Scientist: The target is a phage tail tape measure protein chaperone from Bacillaceae, possibly just one domain: MLKIELYNPELDKVETFTEGFVSARALRRVIEFGVKQETEVMNELEQLDELVALVASLFRSEKVNFDTIYDGIASDKIAEVLSGILQDVLGGEAKKKKSQMELAKVTE

The starting binder is a nanobody: QVQLVESGGGLVQAGGSLRLSCAASGFLLILRPTAWYRQAPGKEREWVAAIDGFGIEAKYADSVKGRFTISRDNAKNTVYLQMNSLKPEDTAVYYCYVRYGGDYWGQGTQVTVSA

The predicted pose of the binder on its target:
């Protein structure tokens, strides 16, 4: 269901972690994050820290956390990787509805 | 300091192409829906294209459908507008727009399409 690949520098290899159950709390957190980005002024570090913390909270493995996400994903890839995981939390119907609402807000 | 900077405008002959860029600094565009607007002399600013926060769904004004494509590159913190088959009526200042604690606009880039 959810999947993240993290480079482990101690093992010099990429490890894969998955979550089969995506809770309603996870969905709520993703929606809440989107609203916060729209309504609040946050600098680049604040935005990235919150995105990393959000994604870390989606995985039960203690090996997926704030530090291992930052250490395990290339700097030019981290935003896209984390965004993809948020898409997976939303699922097809919620993702379409969120997209329609977002597009409406910027096209008025 | 927070900025949206449009670039890539210029003078082009009808039928030509341009790619506009909207680069953000001081904040991240990731997961933020972004839109392009344009304003021709003597007219009101009008919406042209929009892309959702994930970069999967896009919406276009009828006058540009099939000719313009909006896209994003989150690694470069940039949104693009690829404009093909340009017409003189596309002549305008093009602005990018996000919601960032409110309405936030770039300074604009001039596109001029000669007959």
């Amino acid at each position: 269901m959810l999947k993240i690949e993290l480079y482990n520098p101690e093992l010099d290899k990429v490890e894969t972690f998955t979550e089969g159950f995506v809770s309603a709390r996870a969905l709520r957190r993703v929606i809440e994050f989107g609203v916060k980005q729209e309504t609040e002024v946050m600098n680049e570090l604040e935005q990235l820290d919150e995105l990393v913390a959000l994604v870390a909270s989606l995985f039960r493995s203690e090996k997926v956390n704030f530090d291992t996400i930052y250490d395990g994903i290339a700097s030019d890839k981290i935003a896209e990787v984390l965004s993809g995981i948020l898409q997976d939390v939303l699922g097809g119907e919620a993702k379409k509805k969120k997209s329609q609402m977002e597009l409406a807000k910027v096209t008025e | 300091q927070v900025q949206l900077v449009e670039s890539g405008g210029g003078l082009v002959q009808a039928g030509g192409s341009l790619r506009l860029s909207c680069a953000a600094s001081g904040f991240l565009l990731i997961l933020r829906p972004t839109a392009w607007y344009r304003q021709a002399p003597g007219k009101e600013r009008e919406w042209v294209a929009a892309i959702d926060g994930f970069g999967i769904e896009a919406k276009y004004a009828d006058s540009v459908k099939g000719r313009f494509t909006i896209s994003r590159d989150n690694a470069k913190n940039t949104v693009y507008l690829q404009m093909n088959s340009l017409k003189p009526e596309d002549t305008a200042v093009y602005y990018c727009y996000v919601r960032y604690g409110g309405d936030y606009w770039g300074q604009g880039t001039q596109v001029t399409v000669s007959a």

Both are numbered sequentially, without an antibody scheme. Where do they meet?

Colleague: Mostly along the target's helices. The binder's CDR1 reaches target F33, Q37 and Q47, CDR2 lies against the stretch from L86 to L103, and CDR3 meets the loop around V41 and, with the framework, the helix carrying V106. All structures and binding effects here are computed, and none is measured.

Scientist: Take binder mutations L31→M and G101→D. L31, in CDR1, rests on target F33, while G101, in CDR3, grazes E38 through V41. Is complex formation predicted to be favoured?

Colleague: Disfavoured, so the starting design stays. M31 adds target L86 and D101 meets V41, but binder F54 loses K95 and Y100 no longer packs against M42. An aspartate near target E38 and E40 may be repelled, though neither mutation is isolated.

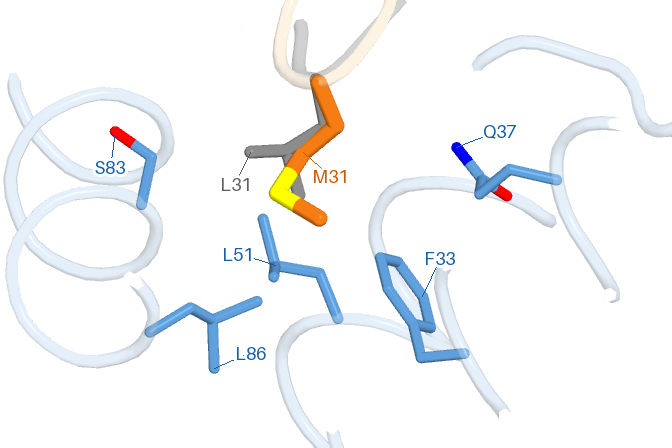
L31→M beside target F33 and L86, with the old side chain gray, the new one orange and target residues blue. The close-ups each come from a single predicted structure, whose polar contacts are dashed; the text counts only contacts that most of the models share.

Scientist: Consider L28→T with R99→L. L28, in CDR1, touches target E44 and Q47, and R99, in CDR3, lies against K105. Is this a predicted improvement?

Colleague: Yes, and it becomes the best design so far. T28 keeps the backbone hydrogen bond to target Q47, and L99 contacts both E38 and K105. Leucine plausibly suits their aliphatic stems while removing a positive charge beside the lysine, but the pair shares the credit.

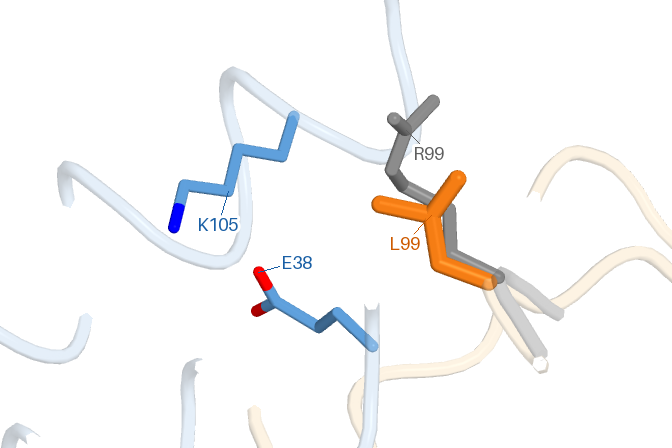
R99→L with target E38 and K105.

Scientist: I30→V and Y97→I alter CDR1's contact with target A79 and CDR3's with V106. Does the variant gain or lose predicted affinity?

Colleague: It loses a great deal and is dropped. V30 keeps A79 and forms a backbone hydrogen bond to target Q47 as T28 loses its own. I97 hardly reaches V106, suggesting that the tyrosine's length matters.

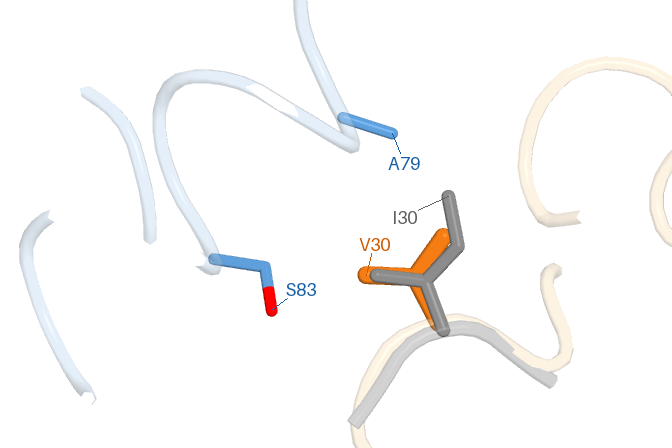
I30→V with target A79 and S83.

Scientist: G26, in CDR1, only brushes target N43 and E44. Is G26→N modelled as harmful or helpful?

Colleague: Harmful, apparently, so glycine stays. Asparagine makes no substantial contact, and binder L99 loses target E38. The local contacts explain little; perhaps the loop needs glycine's flexibility.

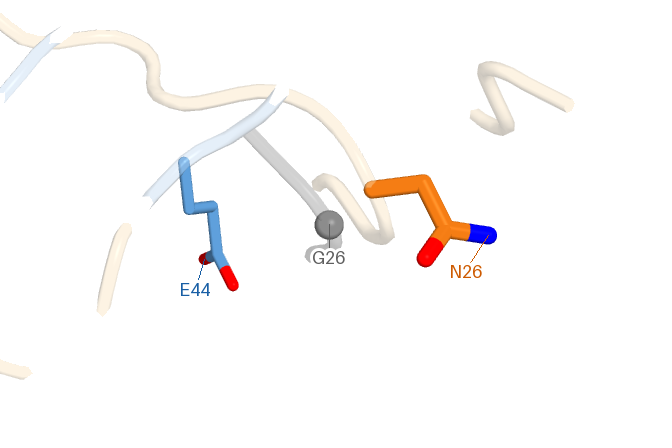
G26→N beside target E44.

Scientist: L99 touches target E38 and K105, and G101 now shares a backbone hydrogen bond with E38. Is L99→R with G101→S a predicted upgrade?

Colleague: No, a steep downgrade, with no reliable bound arrangement, and both are discarded. The starting design accommodates R99, so I suspect serine disturbs the close backbone approach to E38, though the combination could be responsible.

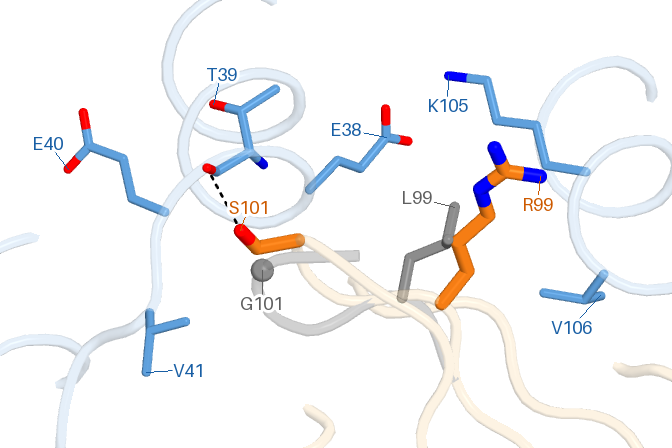
G101→S and L99→R near target E38, V41 and K105.

Scientist: In CDR1, L31 now touches target F33, S83 and L86, with a backbone hydrogen bond to Q37. P33 sits against target E102 and V106. Do L31→P and P33→K favour the modelled complex?

Colleague: They strongly disfavour it and are dropped. No trustworthy pose emerges. Proline lacks the backbone NH and the reach of leucine, while lysine may be too long for its space; either could be the cause.

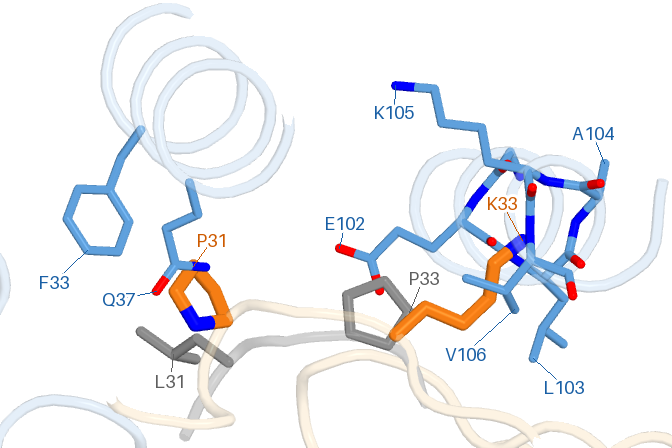
L31→P and P33→K laid onto the earlier pose, near target F33, Q37, E102 and V106.

Scientist: What about L31→H alone, at that patch of target F33, S83 and L86? Is it predicted to improve on the best design so far?

Colleague: No, it is a long step backward, and leucine stays. Histidine touches target F33 and L51 and hydrogen-bonds to S83, but loses L86 and the backbone bond to Q37. A polar ring seems a poor fit for this largely hydrophobic pocket, even with a bonding partner.

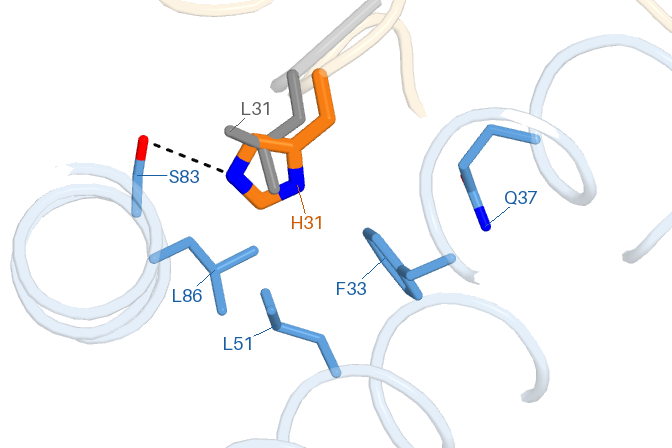
L31→H among target F33, Q37, L51, S83 and L86.

Scientist: Now T28→I and D52→G. T28 bonds through its backbone to target Q47. D52, in CDR2, hydrogen-bonds to target S99 and touches L103, but lies near the like-charged E102. What happens to predicted affinity?

Colleague: It falls sharply, with no dependable pose, and neither is kept. Position 28 accepts hydrophobic leucine in the starting design, so D52→G is the likelier cause. Its hydrogen bond and packing may outweigh any repulsion.

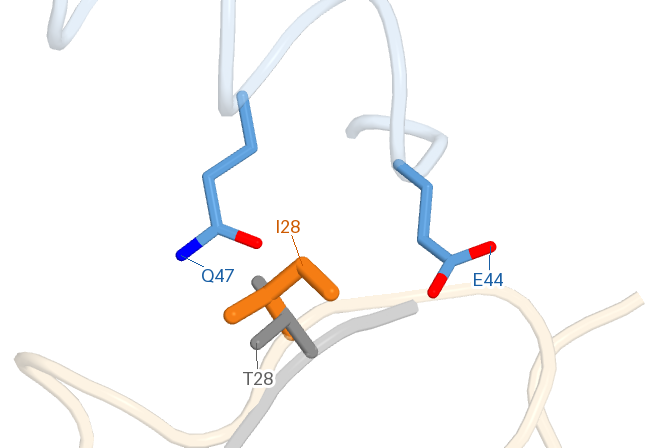
T28→I laid onto the earlier pose, beside target E44 and Q47.

Scientist: R32, in CDR1, lies along target Q37 and hydrogen-bonds to its backbone; G101 bonds to E38. Are R32→Q and G101→Y predicted to harm or help?

Colleague: They appear very harmful and are dropped. The complex cannot be modelled with confidence. Glutamine may fall short of Q37, and tyrosine may crowd the target where glycine fits closely.

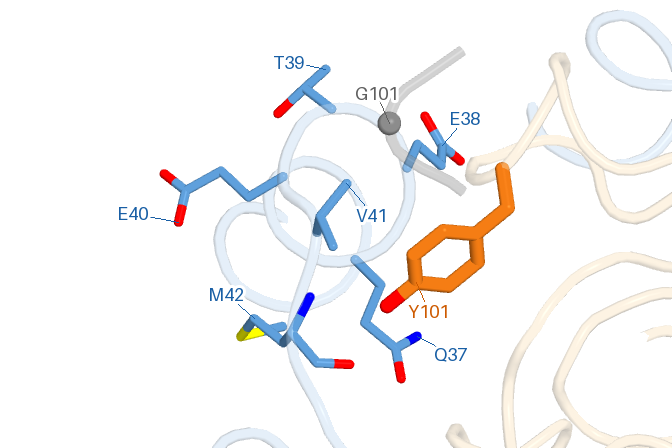
G101→Y laid onto the earlier pose, beside target Q37 through M42.

Scientist: E57, in CDR2, touches target S99. Is E57→Y an upgrade for predicted binding?

Colleague: Yes, and it is carried forward. Tyrosine keeps S99 and adds target K96, although binder F54 loses a contact with K98. The ring probably offers a broad surface for the lysine's hydrocarbon stem.

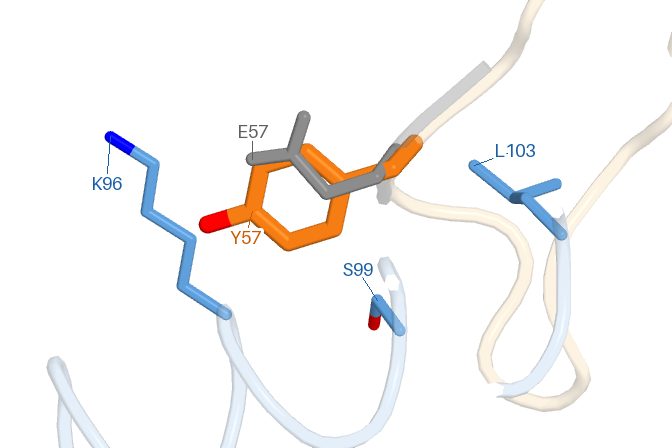
E57→Y with target K96, S99 and L103.

Scientist: P33 sits against target E102 and V106. Is association predicted to be favoured by P33→L alone?

Colleague: Heavily disfavoured, so proline stays. Leucine adds target L103, and binder W47 reaches V106, but binder L31 loses S83, A35 loses V106 and F54 loses L86. The extra bulk seems to lever the surrounding interface apart.

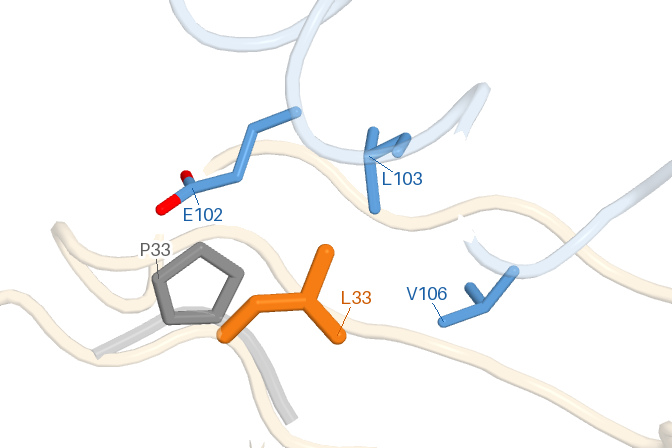
P33→L against target E102, L103 and V106.

Scientist: F27, in CDR1, skims target M42 and E44, while I56, in CDR2, touches K95. Is F27→H with I56→T a predicted improvement?

Colleague: No, a step backward, and both are dropped. H27 contacts target V41 and N43 and bonds to M42's backbone, but T56 loses K95. Despite some gains elsewhere, binder R32 loses its bond to Q37, F54 loses L86 and L99 loses E38. The new contacts may come at the expense of more useful ones.

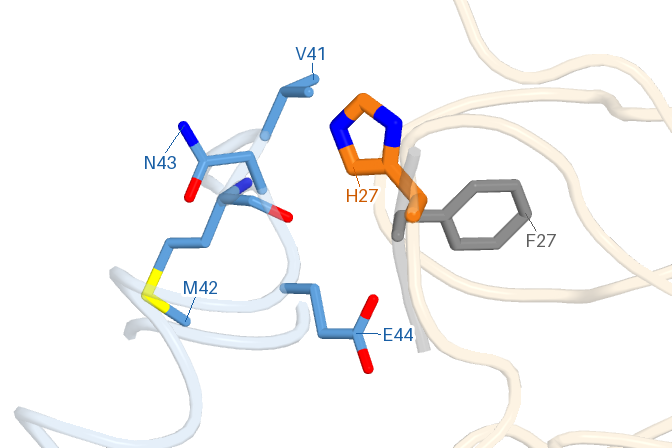
F27→H beside target V41, M42, N43 and E44.

Scientist: Take P33→V, facing target E102 and V106, with Y57→R, where the ring covers K96 and S99. Is affinity expected to rise or fall?

Colleague: To fall greatly, with no credible pose, so neither stays. Branched valine may crowd the helix, and arginine would bring positive charge to a lysine-rich stretch. Their effects cannot be separated.

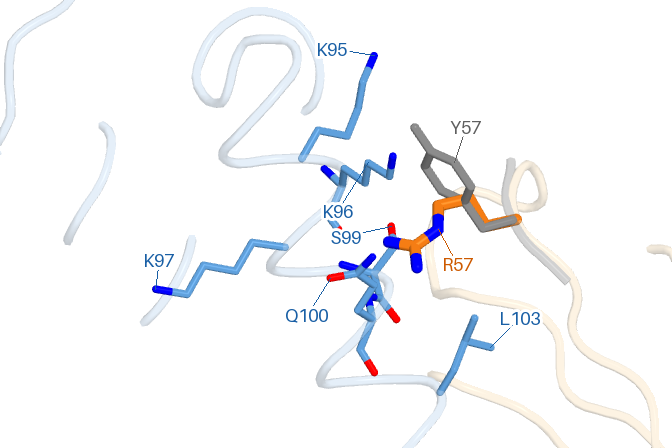
Y57→R laid onto the earlier pose, near target K95, K96, K97 and S99.

Scientist: In CDR2, I51 scarcely meets target L103, and Y57 contacts K96 and S99. Are I51→L and Y57→Q computed to be harmful or helpful?

Colleague: Harmful, apparently, and both are discarded. L51 on the binder remains marginal, Q57 keeps only target S99, and binder I56 loses K95. That fits a role for the ring against K96, though I51→L may contribute.

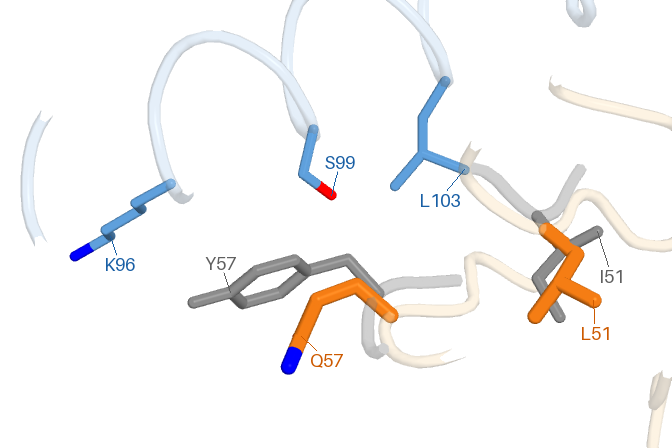
Y57→Q and I51→L near target K96, S99 and L103.

Scientist: Consider P33→A with A58→T. P33 contacts target E102 and V106, while A58, in CDR2, just grazes L103. Is that a predicted upgrade?

Colleague: Yes, this becomes the best design so far. A33 keeps both contacts and T58 still only grazes L103, so contacts don't explain the gain. A small residue at 33 fits the idea of a tight space, but either mutation could be responsible.

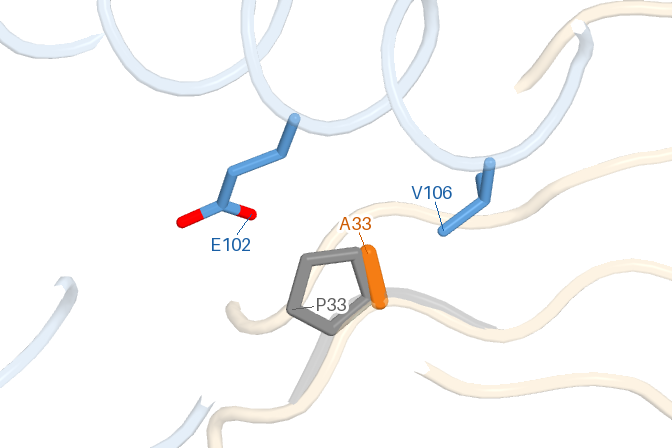
P33→A against target E102 and V106.

Scientist: T28 touches target Q47. Y100, in CDR3, lies on V41 and M42 and hydrogen-bonds to M42's backbone. Do T28→R and Y100→L favour the predicted complex?

Colleague: They do, and both are kept. R28 contacts target E44 and bonds through its backbone to Q47, while L100 sits only loosely near the loop. Binder G26 gains a backbone bond to E44, and I30 gains E80 and S83. Arginine may suit the acidic E44, or the smaller leucine may let CDR1 settle closer.

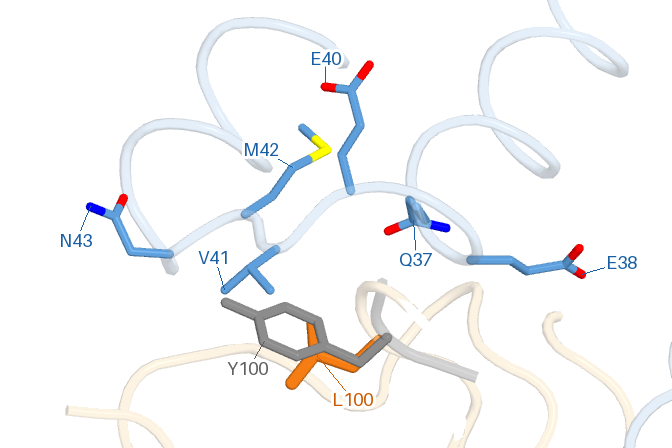
Y100→L near target Q37, E38, V41 and M42.

Scientist: In CDR1, R32 bonds to target Q37's backbone and A35 rests on V106. Is R32→E with A35→D predicted to improve matters?

Colleague: No, it is a major step backward, without a convincing pose, and is dropped. Glutamate cannot donate arginine's hydrogen bond, and aspartate would press a charge against hydrophobic V106. Either might suffice.

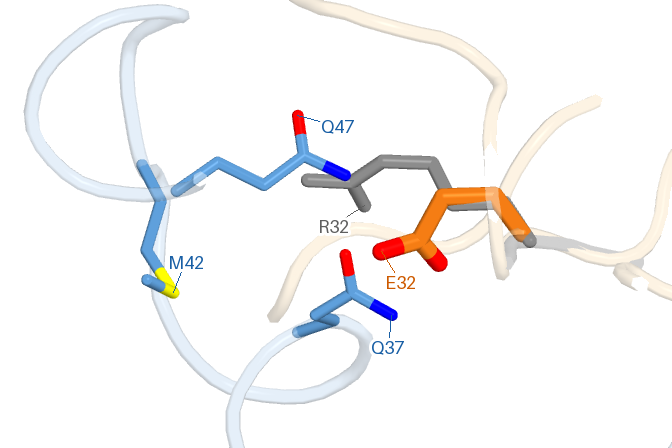
R32→E laid onto the earlier pose, near target Q37, M42 and Q47.

Scientist: Which design is best overall?

Colleague: The one carrying L28→R, P33→A, E57→Y, A58→T, R99→L and Y100→L. It has a confidently modelled interface and is predicted to bind far better than the start: QVQLVESGGGLVQAGGSLRLSCAASGFRLILRATAWYRQAPGKEREWVAAIDGFGIYTKYADSVKGRFTISRDNAKNTVYLQMNSLKPEDTAVYYCYVLLGGDYWGQGTQVTVSA

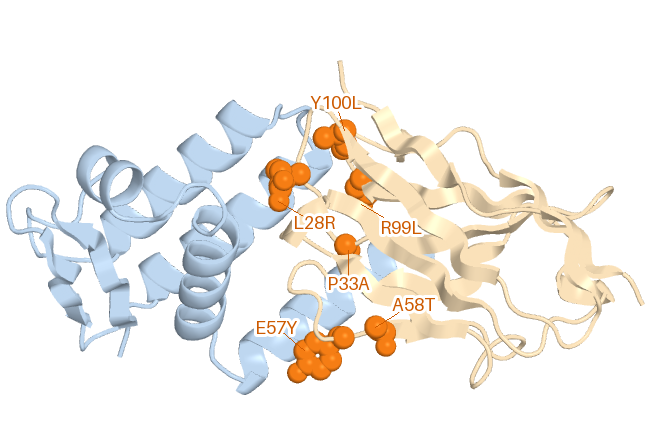
The final complex, with the target pale blue, the binder pale orange and side chains differing from the start as orange spheres.

Scientist: So what does this target want from a binder?

Colleague: The predictions favour leucine at binder 31, in the pocket of target F33, L51, S83 and L86, a small residue at 33 against E102 and V106, and tyrosine at 57 over K96. Single mutations support those three positions most directly. Binder I30, F54 and I56 supply further hydrophobic packing, while A35, Y37, Y97 and L99 gather around target V106.

With less certainty, they favour R28 beside target E44, R32 bonding to Q37, D52 bonding to S99, and glycines at 26 and 101, whose backbones pair with E44 and E38. They argue against a polar ring at 31, bulk at 33, replacing either glycine, and probably charge against V106. A new contact is worth little in these predictions if it displaces the packing around it.